An antibody Fv against an Immunity protein 35 domain-containing protein

We start with an antibody Fv that sits across the strands, loops and neighbouring helices of a bacterial Immunity protein 35 domain-containing protein. Every structure here is predicted, and every effect on binding is computed from those models, not measured.

The target sequence: MSDCEKQLRDMCKQYAKEARAGDMRFYPLNYGDEEDHYEAYSIRYIIDGSGKYLGAKLMIAGGGPNVWVDTFEGEIQGFWGSDKCSFPIYDYEYIDDYWEEMYKCLS

The starting Fv: VH: DVQLQESGPSLVKPSQTLSLTCSVTGDTSRLPLFSWIRKFPGNRLEYMGYVSYSGFTYYNPSLKSRISITRDTSKNQYYLDLNSVTTEDTATYYCANLKYGYWGQGTLVTVSA VL: DIVLTQSPATLSVTPGNSVSLSCRASQSVGNQLHWYQQKSHESPRLLIKFATTLESGIPSRFSGSGSGTDFTLSINSVETEDFGMYFCQQLYDLPPTFGGGTKLEIK

The predicted pose of the binder on its target:
Amino acid sequence: MSDCEKQLRDMCKQYAKEARAGDMRFYPLNYGDEEDHYEAYSIRYIIDGSGKYLGAKLMIAGGGPNVWVDTFEGEIQGFWGSDKCSFPIYDYEYIDDYWEEMYKCLS
Amino acid sequence: DVQLQESGPSLVKPSQTLSLTCSVTGDTSRLPLFSWIRKFPGNRLEYMGYVSYSGFTYYNPSLKSRISITRDTSKNQYYLDLNSVTTEDTATYYCANLKYGYWGQGTLVTVSA
Amino acid sequence: DIVLTQSPATLSVTPGNSVSLSCRASQSVGNQLHWYQQKSHESPRLLIKFATTLESGIPSRFSGSGSGTDFTLSINSVETEDFGMYFCQQLYDLPPTFGGGTKLEIK
Repeated sequence: MSDCEKQLRDMCKQYAKEARAGDMRFYPLNYGDEEDHYEAYSIRYIIDGSGKYLGAKLMIAGGGPNVWVDTFEGEIQGFWGSDKCSFPIYDYEYIDDYWEEMYKCLS
Repeated sequence: DVQLQESGPSLVKPSQTLSLTCSVTGDTSRLPLFSWIRKFPGNRLEYMGYVSYSGFTYYNPSLKSRISITRDTSKNQYYLDLNSVTTEDTATYYCANLKYGYWGQGTLVTVSA
Repeated sequence: DIVLTQSPATLSVTPGNSVSLSCRASQSVGNQLHWYQQKSHESPRLLIKFATTLESGIPSRFSGSGSGTDFTLSINSVETEDFGMYFCQQLYDLPPTFGGGTKLEIK
């Protein structure tokens, strides 16, 4: 495994551990005391043919490795060149609920 | 509701490849991850790996490179291949979605000469 | 891998009495500890998720407690339908791991 691939995997594994633990850095509506939370540099909504929200993808790291929170798949997904990895979150409803509300506000 | 059903041979000879299918029916719109888990004689459970809807995989290092998990999303089917089996691979094999606690009924696979 | 140690291995109880089953993790798993019941010839049934949250449809005589490394499943007033195997499972780190189980049997 290359050093870059290992670094990507370690980064994504750590994000996934944090998200599984309910880390509020993944919940950006904590405006009053938001000193340290992950910014979404890119936001993609996943919907069905009728416009029903199914999930969202949030890019939380970019520039070099790209790391996404995917609430449809329930994963942290990482990409760096041709390298990619994923780690499951399992307990991601708190993240998904936030972005579902954001989607509803687009109308 | 969601139902999972494992299928495949119940008897496999040593050194062959064990191949199983998980068929998923019902409302699968929010069920993107499916795992394979096995239960050995004596009630020990071992997590084997998963495949995501997008095709990401994880394999338990204990299975090294013997394991492959794939899927066909158009059929809602998920596949387990375990190479070079021995009698120690005799177990009941389950597919599952661990977020919601949905498990198939399990299929017993015996590895015997 | 995170090792989950369940005790006792077998617990004999007269219906109507209350019992507690123990699960100890080799390192902290926060609240990422789940409890399953498995009866003979059946698939596992999720009882408790995230250490303390009762799964929908599970009788209220079941409860979970603990965090970190020490977890307890309690059954208040055991009923005849409760006999079988009980497993704990962690989803904190990959691979997910399971305890060795506690067999609950009629005294």

Numbering runs sequentially along each chain. Heavy-chain F56 lies on the target's strands around F79, heavy-chain S54 hydrogen-bonds to target E73, and heavy-chain R30 and K99 form salt bridges with target D96 and E93. Light-chain L91 rests on target Y90, while light-chain D93 pairs with target K13 and K17. This is our first template, meaning the best design so far, from which each mutant is made.

We begin in the light chain, with L to W at position 91 and D to Q at position 93. The predicted effect on binding is strongly unfavorable. Tryptophan is much bulkier than the leucine against target Y90, and glutamine lacks the charge that pairs with target K13 and K17. Either could matter, but the mutant cannot be placed reliably, so we keep the template.

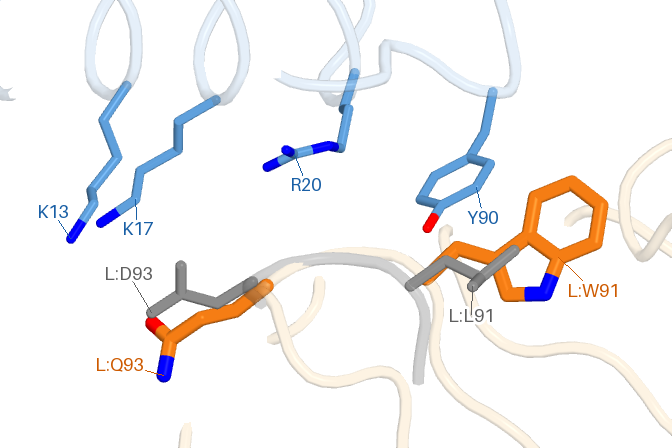
Light-chain L to W at position 91 and D to Q at position 93, with old side chains gray, new ones orange, and target K13, K17, R20 and Y90 blue. Dashes in these pictures mark polar contacts in a single prediction; only those that persist from model to model count as bonds in the text.

Next comes heavy-chain F to Y at position 56, with light-chain L to W at position 91. This presumably makes the Fv a far poorer binder than the template. Again there is no trustworthy complex. The recurring tryptophan is a suspect, but so is the hydroxyl added to a ring that lies across target Q77, F79 and K84 through S86.

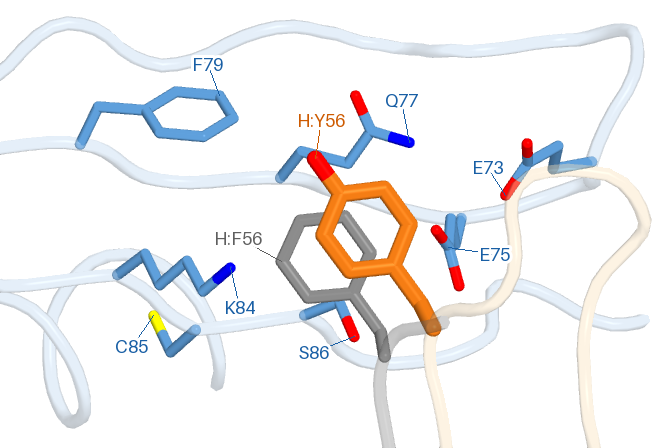
Heavy-chain F to Y at position 56, near target Q77, F79 and S86.

Now take heavy-chain R to W at position 30 and light-chain L to I at position 91. Predicted binding goes down. Tryptophan cannot reproduce the arginine's salt bridge to target D96, and isoleucine changes the shape offered to target Y90. With the pose uncertain, these explanations remain inferences.

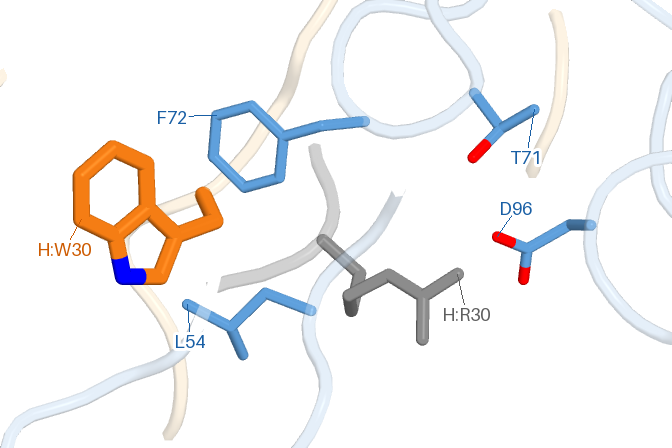
Heavy-chain R to W at position 30, overlaid on the template's pose beside target L54 and D96.

Our next mutant has heavy-chain S to N at position 54 and F to W at position 56. Modelled binding is about the same. Asparagine preserves the hydrogen bonding to target E73, and tryptophan covers the same strand surface while reaching target E75. However, heavy-chain Y50 loses its hydrogen bond to target S86. Gains and losses may cancel, and neither substitution is kept.

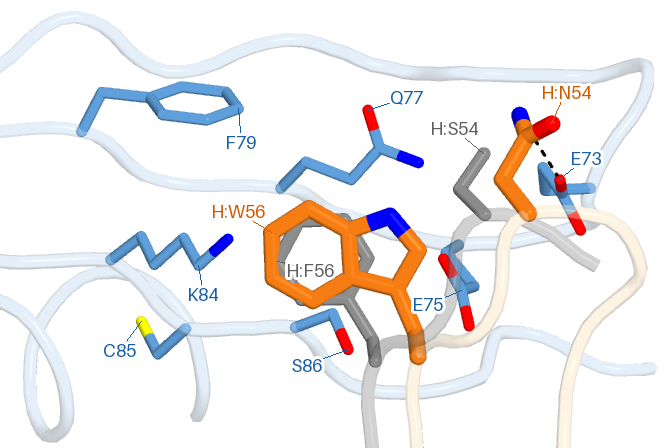
Heavy-chain S to N at position 54 and F to W at position 56, with target E73, E75, F79 and S86.

Then we have heavy-chain P to G at position 32 and K to R at position 99. The predicted complex seems more tightly bound. Proline leans on target E73, whereas glycine only grazes that loop. Arginine stays against target Y92 and hydrogen-bonds to it, in place of lysine's salt bridge to target E93. Heavy-chain L33 also settles onto target P88. A more flexible loop or arginine's broad, hydrogen-bonding tip could be responsible; we cannot separate them. Both substitutions enter the template.

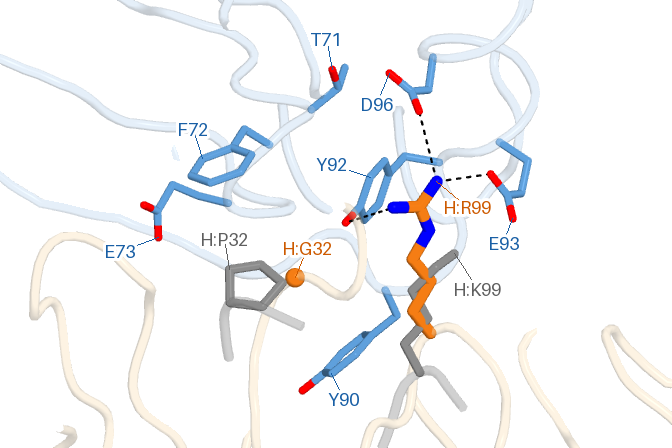
Heavy-chain P to G at position 32 and K to R at position 99, with target F72, E73, Y92 and E93.

On that template come heavy-chain L to I at position 98 and R to W at position 99. This mutant loses heavily on predicted affinity. It has no dependable pose, but plausibly isoleucine fits target Y90 less well than leucine, or tryptophan cannot match arginine's hydrogen bond to target Y92.

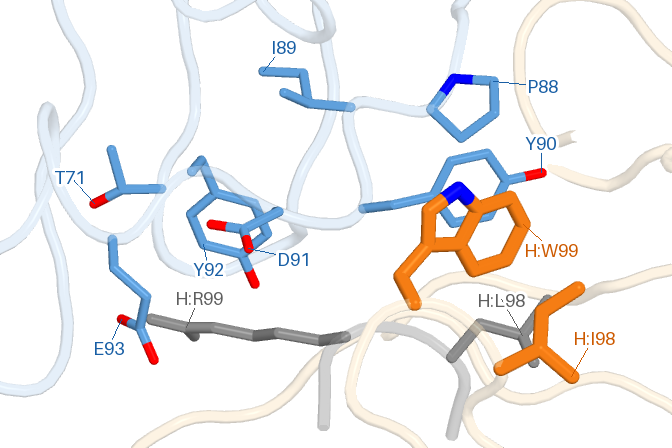
Heavy-chain L to I at position 98 and R to W at position 99, overlaid on the template's pose near target Y90, Y92 and E93.

Consider heavy-chain R to Y at position 30 and Y to L at position 100. The computed effect on binding is very unfavorable. Arginine touches target L54 and pairs with target D96, while its replacement makes no lasting contact. Losing that charge may hurt. Heavy-chain position 100 has no steady hold on the target before or after, so any effect there is probably indirect.

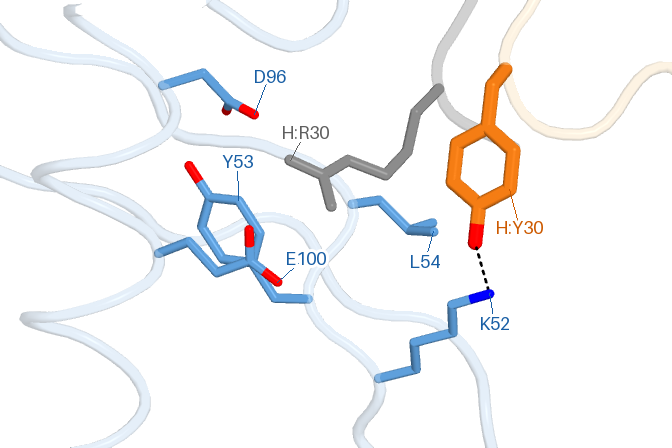
Heavy-chain R to Y at position 30, near target L54, D96 and E100.

Next are heavy-chain L to I at position 31 and F to Y at position 56. We expect a binder far inferior to the template. Neither residue at heavy-chain position 31 consistently meets the target. Tyrosine reaches target E75 but gives up target F79, K84 and C85, suggesting that its hydroxyl shifts the ring along the strands.

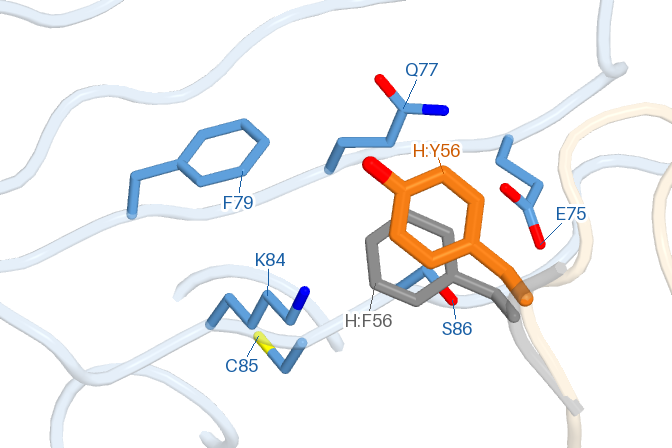
Heavy-chain F to Y at position 56, with target E75, F79, K84 and C85.

Now we pair heavy-chain L to Q at position 33 with light-chain L to S at position 94. Predicted binding goes up sharply. The heavy-chain leucine simply rests on target P88, whereas glutamine hydrogen-bonds to the backbone of target E73, G74 and I89. The light-chain leucine lies against target F87 and P88; serine keeps the F87 contact, hydrogen-bonds to target R20 and, through its backbone, to target K13. Heavy-chain Y50 and S52 gain contacts too. The likely lesson is that polar groups here satisfy partners that leucine cannot. We carry both substitutions forward.

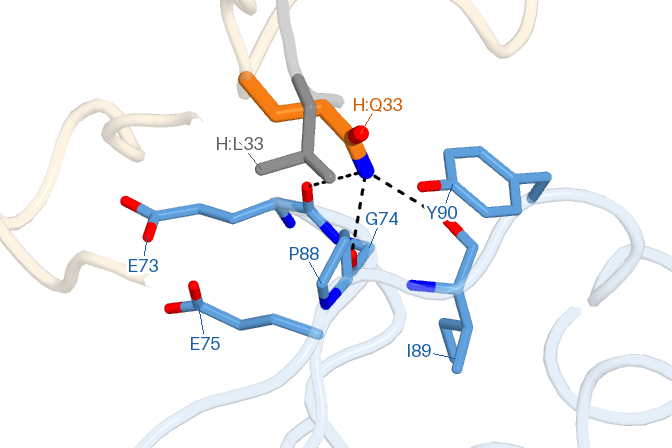
Heavy-chain L to Q at position 33, with target E73, G74, P88 and I89.

The following mutant has heavy-chain Y to T at position 53 and light-chain L to F at position 91. Modelled binding is much weaker. Threonine hydrogen-bonds to target E73, which tyrosine only brushes, and phenylalanine still meets target Y90. The cost may lie elsewhere: heavy-chain Q33 and S52 lose hydrogen bonds to target I89 and E73 respectively, and heavy-chain R30 approaches the like-charged target K52.

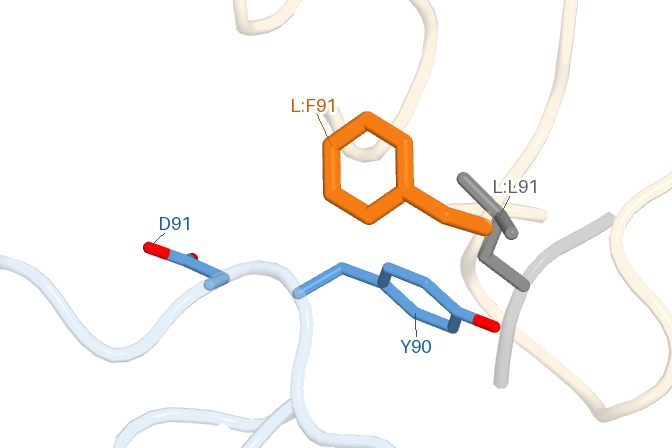
Light-chain L to F at position 91, beside target Y90 and D91.

With heavy-chain R to N at position 99 and light-chain Y to A at position 92, the predicted complex seems far more loosely bound. In this template, arginine lies against target Y90 and Y92 and pairs with target E93. Asparagine finds backbone hydrogen bonds but lacks the salt bridge and the Y90 contact. Alanine hardly reaches target K17 and A21, which tyrosine covers. Both replacements may simply be too short.

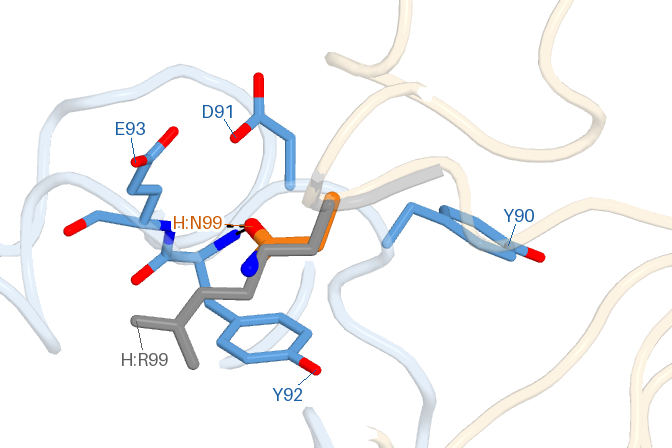
Heavy-chain R to N at position 99, with the template overlaid on the new pose near target Y90, Y92 and E93.

Next, heavy-chain F to Y at position 56 joins light-chain D to W at position 93. The mutant loses by a wide margin on computed affinity. No convincing pose emerges. Removing the aspartate's salt bridge to target K13 could contribute, as could altering the ring that sits on target F79.

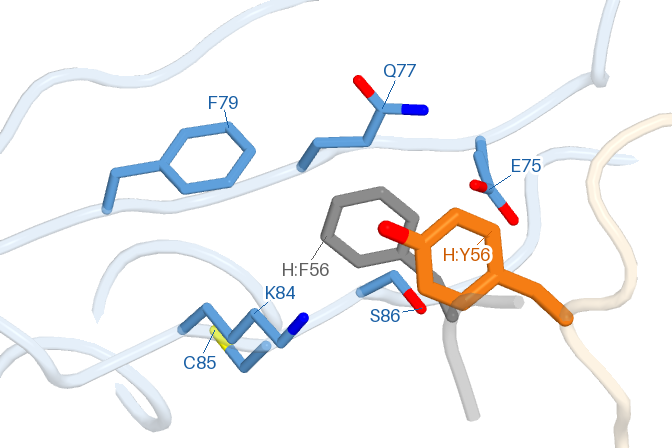
Heavy-chain F to Y at position 56, near target E75, Q77, F79 and S86.

We turn to heavy-chain F to T at position 56 and light-chain Y to D at position 92. The expected effect on binding is strongly unfavorable. Threonine retains target E75 but leaves target Q77, F79 and S86. Aspartate only skims the helix around target K17 and R20, despite their opposite charge. Both surfaces appear to prefer a broad ring.

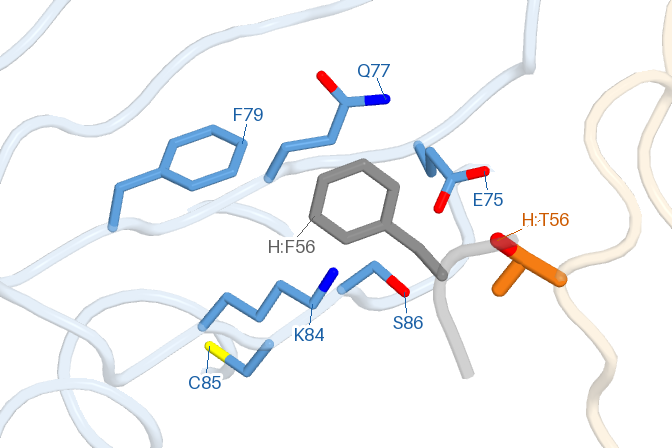
Heavy-chain F to T at position 56, with target E75, Q77, F79 and S86.

Then come heavy-chain Q to R at position 33 and S to N at position 54. The prediction puts this binder far below the template, with no reliable placement. Asparagine is tolerated in the earlier pairing, so suspicion falls on arginine, which is longer than glutamine and cannot accept hydrogen bonds from the target's backbone with its side chain.

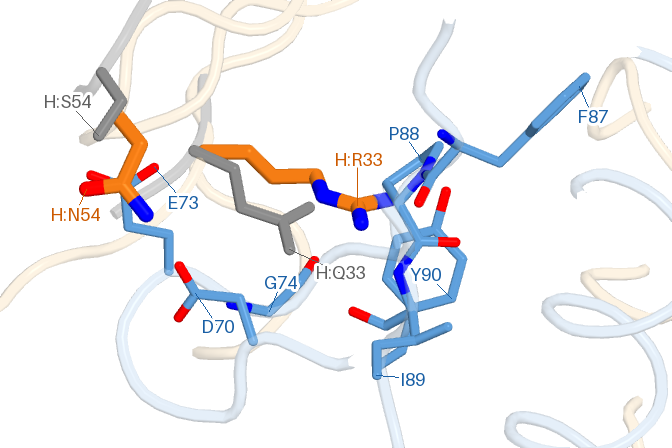
Heavy-chain Q to R at position 33 and S to N at position 54, overlaid on the template's pose near target E73, G74 and I89.

Now take heavy-chain Y to D at position 50 and S to A at position 52. Computed binding goes down. Aspartate hydrogen-bonds to target Y90 but gives up tyrosine's bonds to target E75 and S86 and its contact with target F87. Alanine touches target E73, without serine's hydrogen bonds to target E73 and E75. This acidic patch probably prefers the hydroxyl donors.

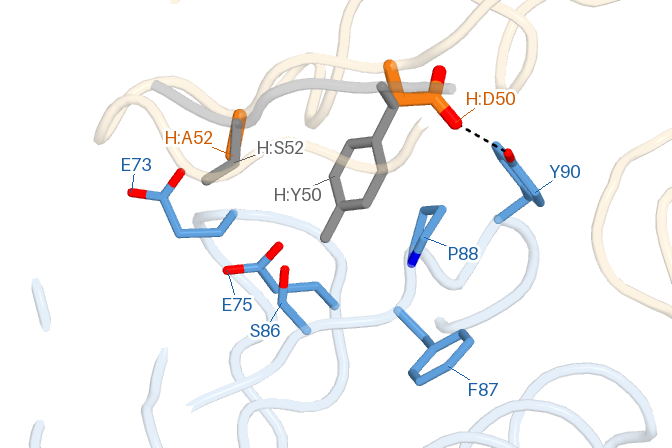
Heavy-chain Y to D at position 50 and S to A at position 52, with target E73, E75, S86, F87 and Y90.

The best design overall carries heavy-chain G32, Q33 and R99 with light-chain S94. It has a confidently modelled interface and is predicted to bind far better than the start.

Its sequence: VH: DVQLQESGPSLVKPSQTLSLTCSVTGDTSRLGQFSWIRKFPGNRLEYMGYVSYSGFTYYNPSLKSRISITRDTSKNQYYLDLNSVTTEDTATYYCANLRYGYWGQGTLVTVSA VL: DIVLTQSPATLSVTPGNSVSLSCRASQSVGNQLHWYQQKSHESPRLLIKFATTLESGIPSRFSGSGSGTDFTLSINSVETEDFGMYFCQQLYDSPPTFGGGTKLEIK

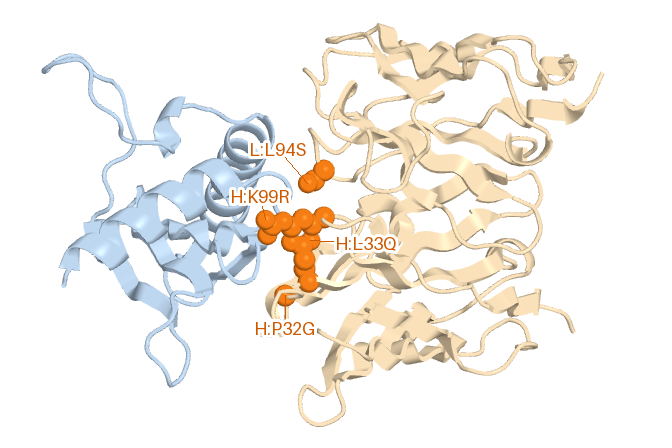
The whole final complex, with the target pale blue, the Fv pale orange, and side chains that differ from the start as orange spheres.

So what does this target want? Because substitutions come in pairs, preferences at single positions are inferences. The predictions favor neutral hydrogen-bonding groups: heavy-chain Q33 against the target's backbone, heavy-chain Y50, S52 and S54 around target E73 and E75, and light-chain S94 beside target R20. They favor aromatic cover from heavy-chain F56, or perhaps tryptophan, on the strands and from light-chain Y92 on the helix, with heavy-chain L98 and light-chain L91 against target Y90. They also favor matched charges, with heavy-chain R99 near target E93 and light-chain D93 near target K13. They lean against tyrosine at heavy-chain position 56, arginine at heavy-chain position 33, aromatic rings at heavy-chain position 30 or light-chain position 91, and substitutions that strip away those charges or shrink the rings covering the target.